# Editing an Antibody Against a Rickettsia HigA Antidote Protein

The target is a HigA-family addiction module antidote protein from Rickettsia.

Target sequence: MEPMGISQSKLARDIDVPVTRINNIIKHHRSISPDTALRLGKYFNINPRWWMNMQNQYDLELAEDEGWKITEDRIRTFSMAS

Starting antibody Fv, with the heavy chain (HC) and light chain (LC) each numbered sequentially: VH: QVQLQESGPGLVKPSETLSLTCTVSGFLDSPSQYHWVRQAPGKGLEWLGVIFSGGVTYYNTPFTSRLTISVDTSKNQFSLKLSSVTAADTAVYYCARSVGDPLGHWGQGTLVTVSS VL: EIVLTQSPDFQSVTPKEKVTITCRASQSIGSYLHWYQQKPDQSPKLLIKHASTLVSGIPSRFSGSGSGTDFTLTINSLEAEDAATYYCQQSYELPLTFGQGTKLEIK

In silico complex, binder last:
């Protein structure tokens, strides 16, 4: 009986990439490349855009957690209004 | 046959954390993604988020600060935690599974009421 | 985020008639559009995936068509058991979004 998830080694073999690429992406050391997004999209049978959406959400959340609230007060909002 | 079953308290007090678990059973022979979807009484379906293998998640924009989805593969379970709830969070909560991108398997749903 | 707008919101229909429900996307989504049926007090049930592929076990009176921004669910000869609320849902990108629903009732 298979568990709900799959191992990093199995994923790497199934999409024909080194296991270190999978590990680096999961640990968020490395952005998902278009090539990797296409391979993952085919493997999971989903639109590769999902991987880009996940990358974008993670990147913004990380930047916000790393001190954006402190920096935010120093930034002016552009205004066309008087 | 893959089956999903939600479990957790049906009543939650305002400002507390709503916590649900979905138990997945049956033969799992395909890579899958797991989702939470809710439906307020008399309203439409609202997608909350997804979790993939390895714990990668995406949360719908209104919930990014309050929602956590996690998985325990040793128990074939994934869970939802929604913090700081209000009456607006009263809904039937569904867990769902996708193989590929359509939501092919759904739990029966569980009503969670947020009330004093 | 992609908004899906269904039409009509509600329709009262005589058995054996042809029913057409539309779903319009706020941007092109290819064929990443799925249709669900939800009967009262039940979970949604997948009917059609990827705009036009009928799911195994779903009656052949159901069909789907369209791509890009305009999609249609058709019930060729309505049965009493088809009274339900129908939702379209896009999977082109995250977040996943649903249409507002179309409720079908039997006259």

All structures and effects on binding described here are computed predictions, not measurements.

## Round 1: HC F52W

HC F52W is predicted to make the antibody bind far worse. In CDR-H2, F52 nestles among five hydrophobic target residues: F44, I46, W50, W51 and M54. With tryptophan there, the complex cannot be modelled reliably. The larger ring system probably overfills a space that suits phenylalanine, and the starting design remains the current lead.

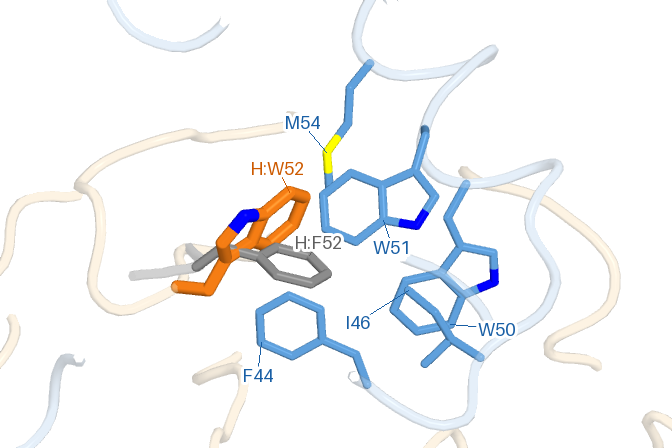
HC F52W overlaid on the earlier pose, with the old side chain in gray, the new one in orange and target F44, I46, W50, W51 and M54 in blue. Here and below, any dashes link polar atoms that lie close in one sampled model; the text counts only contacts that most of the models share.

## Round 2: HC Y34V + HC Y58A

For HC Y34V + HC Y58A, the computed verdict is strongly destabilizing for binding. Y34 in CDR-H1 rests against target M4, while Y58 in CDR-H2 lies along a target helix at N53, M54 and Q57. The variant has no dependable binding mode. Removing two rings plausibly strips packing from both patches, but this round cannot divide the blame. Neither edit is kept.

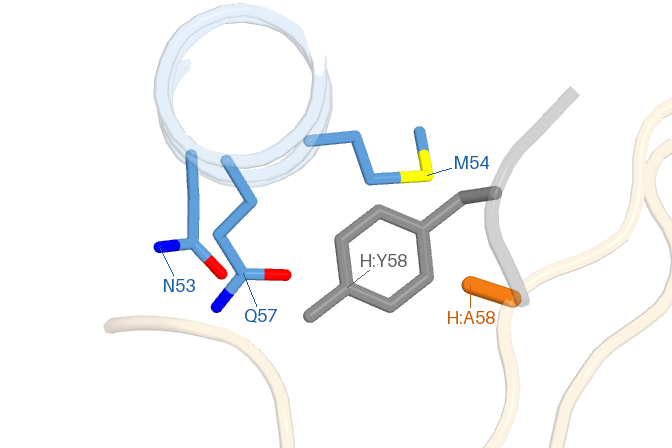
HC Y58A beside target N53, M54 and Q57.

## Round 3: HC G100Y

HC G100Y, placed in the current lead, shifts predicted binding sharply for the worse. This CDR-H3 glycine forms a backbone-to-backbone hydrogen bond with target F44, which requires the chains to approach closely. The variant's placement is uncertain, but a bulky ring may block that approach or distort the loop. Glycine stays.

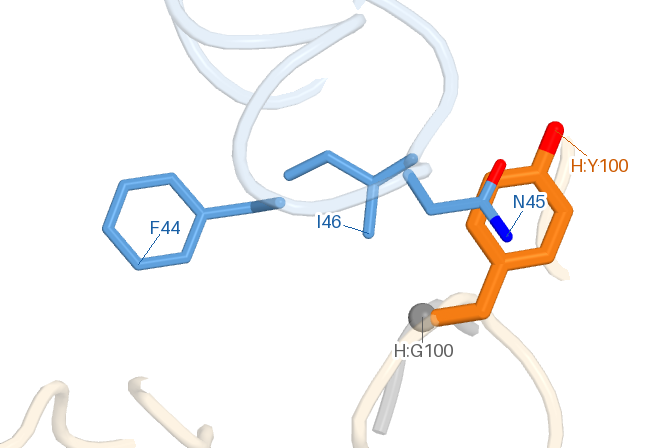
HC G100Y superimposed on the earlier pose, near target F44, N45 and I46.

## Round 4: LC S91Q

Judged against the current lead, LC S91Q confers greatly diminished predicted binding. S91 in CDR-L3 hydrogen-bonds to target W50 through its backbone, so a longer side chain adds nothing to that bond. No convincing complex emerges with glutamine, which may crowd the space around the target tryptophan. The edit is dropped.

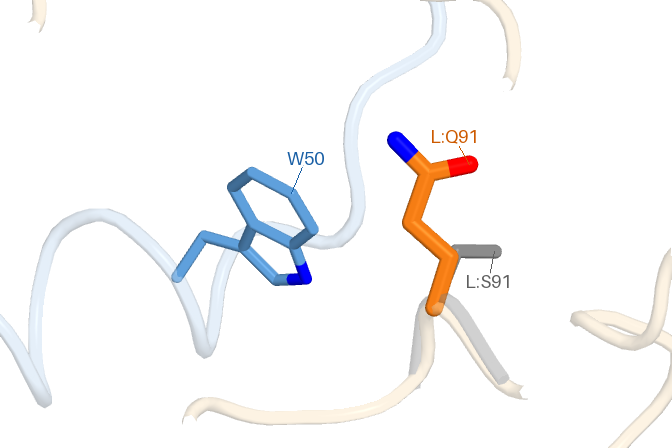
LC S91Q next to target W50.

## Round 5: HC S53V

The predicted call on HC S53V is that it enhances binding. Serine at this CDR-H2 position only grazes the target loop at M4, G5 and I6. Valine settles against M4 and G5, although HC N76 gives up its own packing on M4. A small nonpolar branch probably suits the methionine better than a hydroxyl does. This variant becomes the current lead.

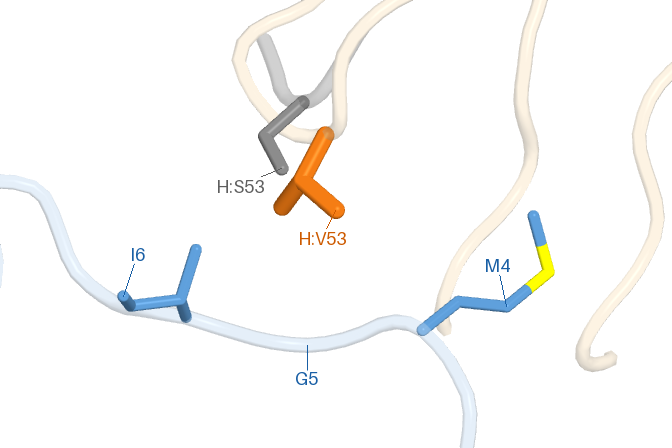
HC S53V alongside target M4, G5 and I6.

## Round 6: HC Y34I

Modelling HC Y34I gives severely impaired binding. Y34 is one of several HC residues gathered around target M4, and its replacement leaves no trustworthy arrangement of the complex. Isoleucine is hydrophobic but shorter and branched, which suggests that the position needs the reach or flat face of the ring. The edit is discarded.

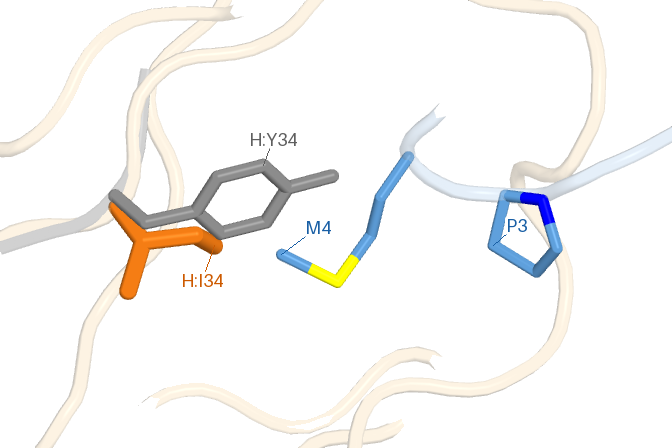
HC Y34I overlaid on the earlier pose, with target P3 and M4.

## Round 7: HC Y34V

HC Y34V is expected to make the antibody bind much worse. Valine has even less reach toward target M4 than isoleucine, and again the antibody cannot be placed with confidence. This edit alone could therefore account for the loss in round 2, though that does not clear HC Y58A. Tyrosine stays.

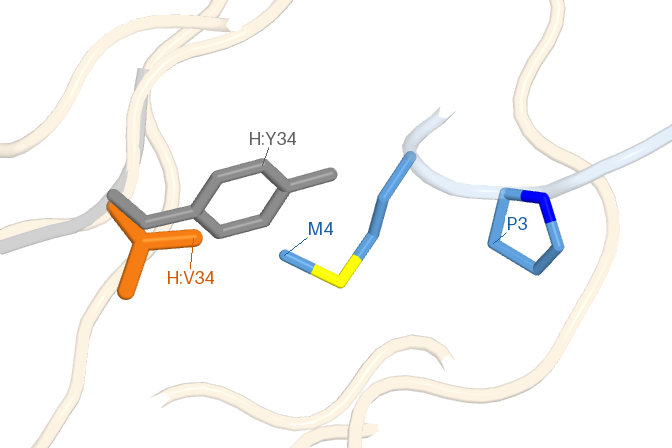
HC Y34V set onto the earlier pose, beside target P3 and M4.

## Round 8: HC G104D

The computed verdict on HC G104D is heavily destabilizing for binding. Neither residue at this CDR-H3 position keeps a steady contact with the target, so direct contacts do not explain the result. Elsewhere, HC L28 and HC N76 lose their packing against target P3. An indirect change in loop shape is possible. The current lead is unchanged.

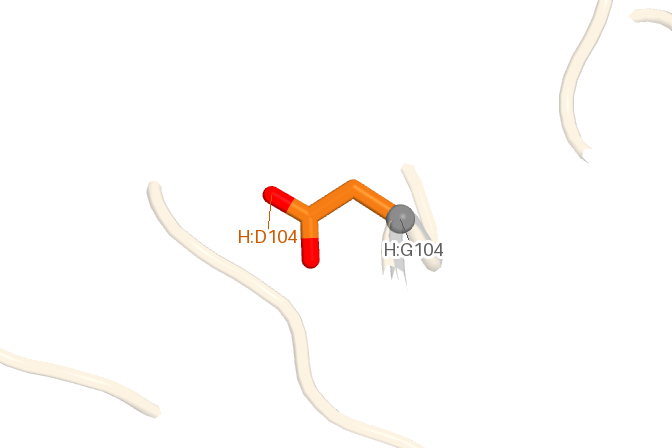
HC G104D, with the old binder laid onto the new pose and no target residue near enough to draw.

## Round 9: LC S91A + LC Y92L

LC S91A + LC Y92L, introduced into the current lead, shifts predicted binding favorably. In CDR-L3, A91 preserves the backbone hydrogen bond to target W50 and, unlike glutamine, adds no bulk. L92 still leans on target R49 but lacks the hydrogen bonds that Y92 makes with target N47 and R49.

Around them, LC Y32 gains a hydrogen bond to target N47, LC E93 meets target R49, and HC N76 packs against target M4 again. HC F52 loses contact with target F44, as does HC V53 with target M4. The benefit may lie in this overall resettling, and neither edit can be credited alone. Both are carried forward.

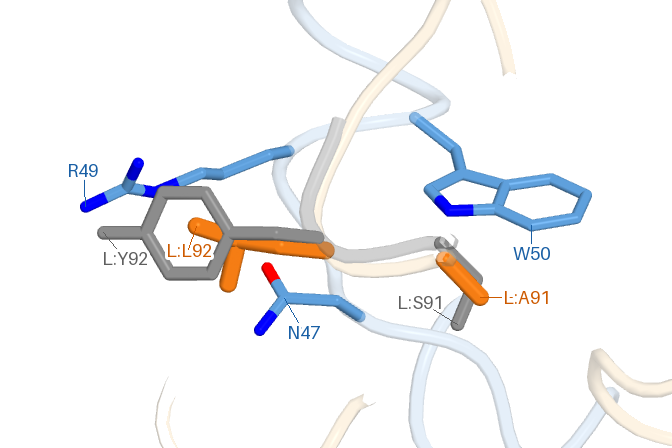
LC S91A + LC Y92L with target N47, R49 and W50.

## Round 10: HC P31V

Compared with the current lead, HC P31V confers much weaker modelled binding. P31 in CDR-H1 sits against the aromatic target residues Y43 and F44. The valine variant yields no reliable complex to inspect. Proline both packs well against rings and restrains the backbone, and valine may fall short in either role. Proline is retained.

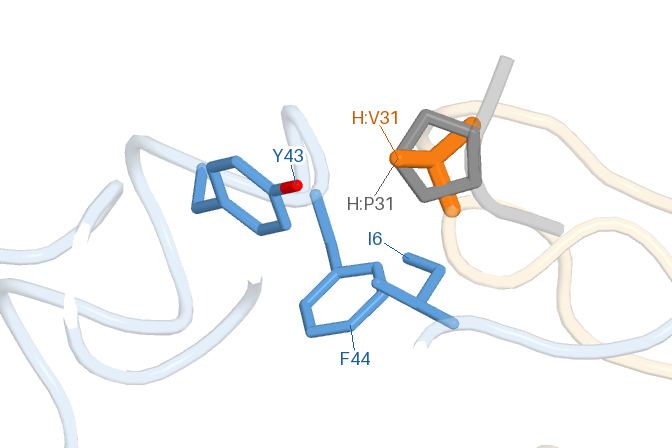
HC P31V superimposed on the earlier pose, with target I6, Y43 and F44.

## Round 11: HC H35M + HC Y58N

The prediction for HC H35M + HC Y58N is that it greatly reduces binding. H35 in CDR-H1 touches target W50, and Y58 covers target N53, M54 and Q57. Where the replacements would sit is unresolved. Trading two rings for a flexible chain and a short amide probably loosens the fit along this helix, though their separate effects are unknown. Both are set aside.

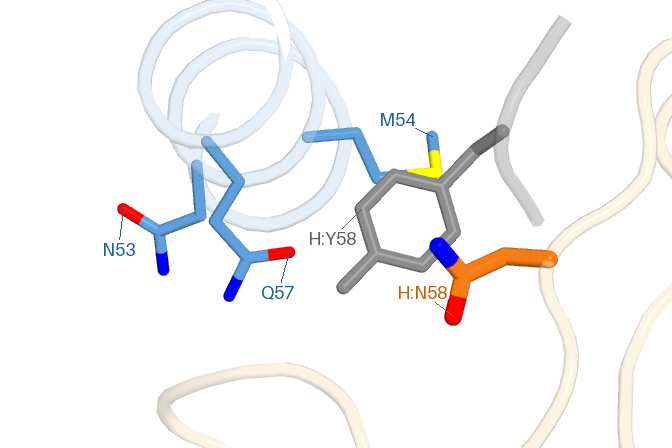
HC Y58N near target N53, M54 and Q57.

## Round 12: HC Y58S

For HC Y58S, the model returns badly impaired binding. Serine still touches target M54 but loses tyrosine's contacts with target N53 and Q57. The broad ring seems necessary to span neighboring turns of the helix, a reading that also fits the paired edits containing alanine or asparagine here. The current lead keeps Y58.

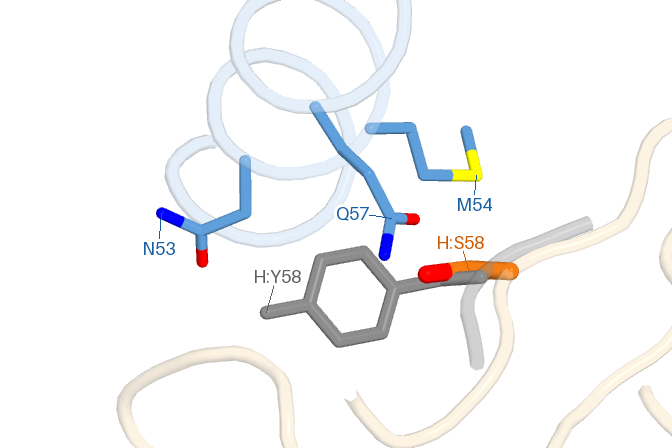
HC Y58S with target N53, M54 and Q57.

## Round 13: HC D101E

HC D101E is predicted to make the antibody bind worse. D101 in CDR-H3 lies against target W50. Glutamate keeps that contact, reaches target I46 and hydrogen-bonds to the backbone of target N47, so the contacts do not explain the decline. Perhaps restraining a longer side chain, or partly burying its charge, costs more than it returns. Aspartate stays.

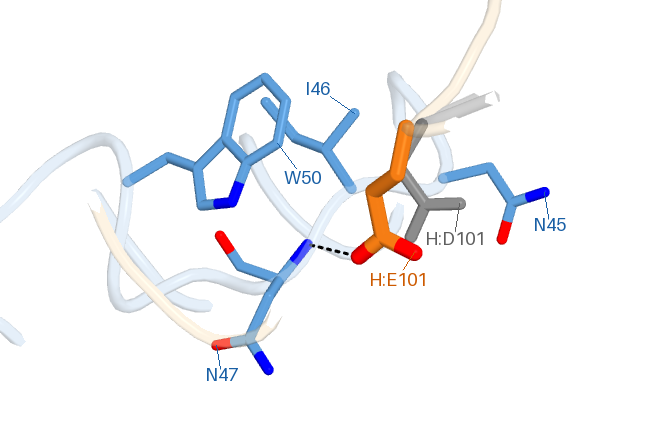
HC D101E beside target N45, I46, N47 and W50.

## Round 14: HC G54I

HC G54I is computed to be stabilizing for binding. Glycine at this CDR-H2 position scarcely reaches target I26, whereas isoleucine presses against both L11 and I26 on the target's helices. It likely covers a nonpolar patch that glycine leaves open. HC F52 also recovers target F44, HC V53 recovers target M4, and HC F27 picks up target E2. The edit joins the current lead.

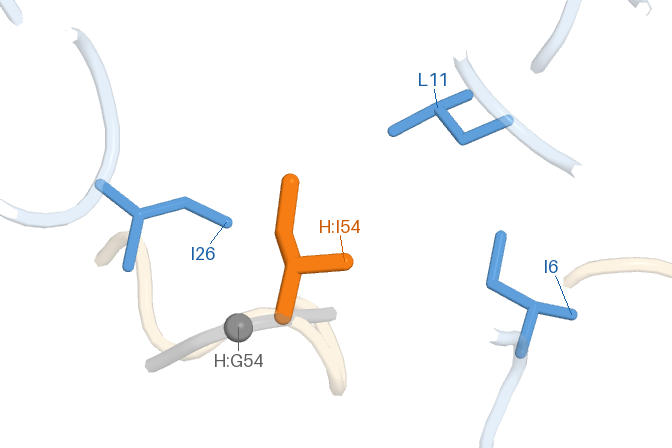
HC G54I with target I6, L11 and I26.

## Round 15: HC V56M

HC V56M, placed in the current lead, leaves predicted binding about where it was. V56 in CDR-H2 contacts target W51 and M54. Methionine keeps W51 but exchanges M54 for target I25 and I32, while HC V24 gains contact with target M4. One set of hydrophobic contacts appears to substitute for another, and the edit is not adopted.

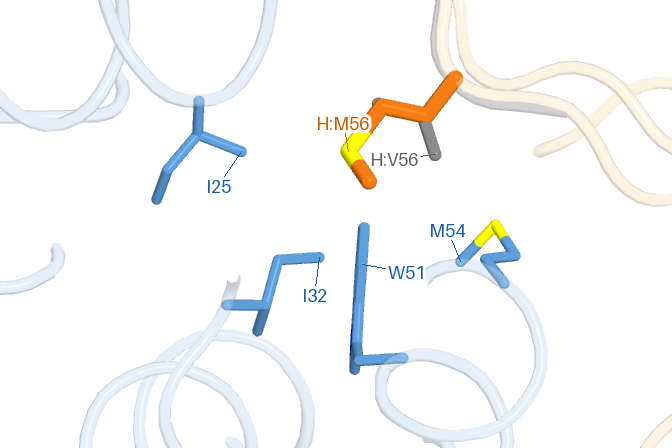
HC V56M among target I25, I32, W51 and M54.

## What this target wants from a binder

The best design overall carries HC S53V + HC G54I + LC S91A + LC Y92L. It is predicted to bind far better than the starting antibody, with a confidently modelled interface.

Final sequence: VH: QVQLQESGPGLVKPSETLSLTCTVSGFLDSPSQYHWVRQAPGKGLEWLGVIFVIGVTYYNTPFTSRLTISVDTSKNQFSLKLSSVTAADTAVYYCARSVGDPLGHWGQGTLVTVSS VL: EIVLTQSPDFQSVTPKEKVTITCRASQSIGSYLHWYQQKPDQSPKLLIKHASTLVSGIPSRFSGSGSGTDFTLTINSLEAEDAATYYCQQALELPLTFGQGTKLEIK

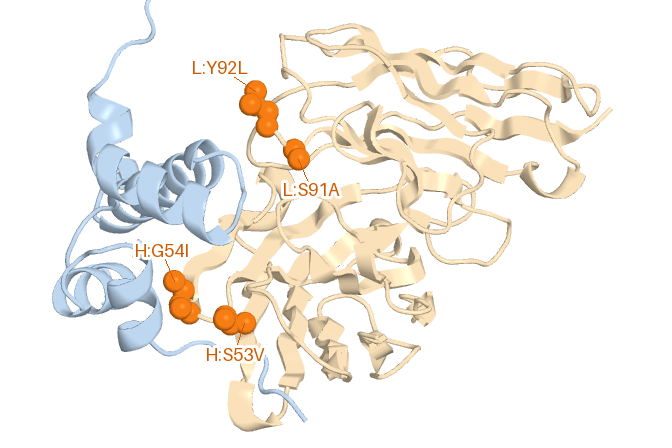
The whole final complex, with the target in pale blue, the binder in pale orange and the side chains that differ from the start as orange spheres.

The predictions favor a close fit around the hydrophobic target patch of F44, I46, W50, W51 and M54. Phenylalanine at HC 52 sits at its center, flanked by tyrosine at HC 58 and proline at HC 31. HC H35, HC D101, LC L94 and LC L96 surround target W50. Target M4 provides a second anchor, where tyrosine at HC 34 is preferred to branched aliphatic side chains.

They also favor nonpolar side chains in CDR-H2: valine at HC 53, isoleucine at HC 54, and either valine or methionine at HC 56. In CDR-L3, alanine at LC 91 and leucine at LC 92 are favored as a pair, and neighboring LC E93 forms a salt bridge with target R49 in the final model.

The predictions argue against extra bulk at HC 52, HC 100 or LC 91, removing the rings at HC 34 or HC 58, lengthening HC D101, and replacing HC G104 with aspartate. Added size appears to pay where an uncovered nonpolar surface lies within reach, but extra contacts alone do not guarantee better predicted binding.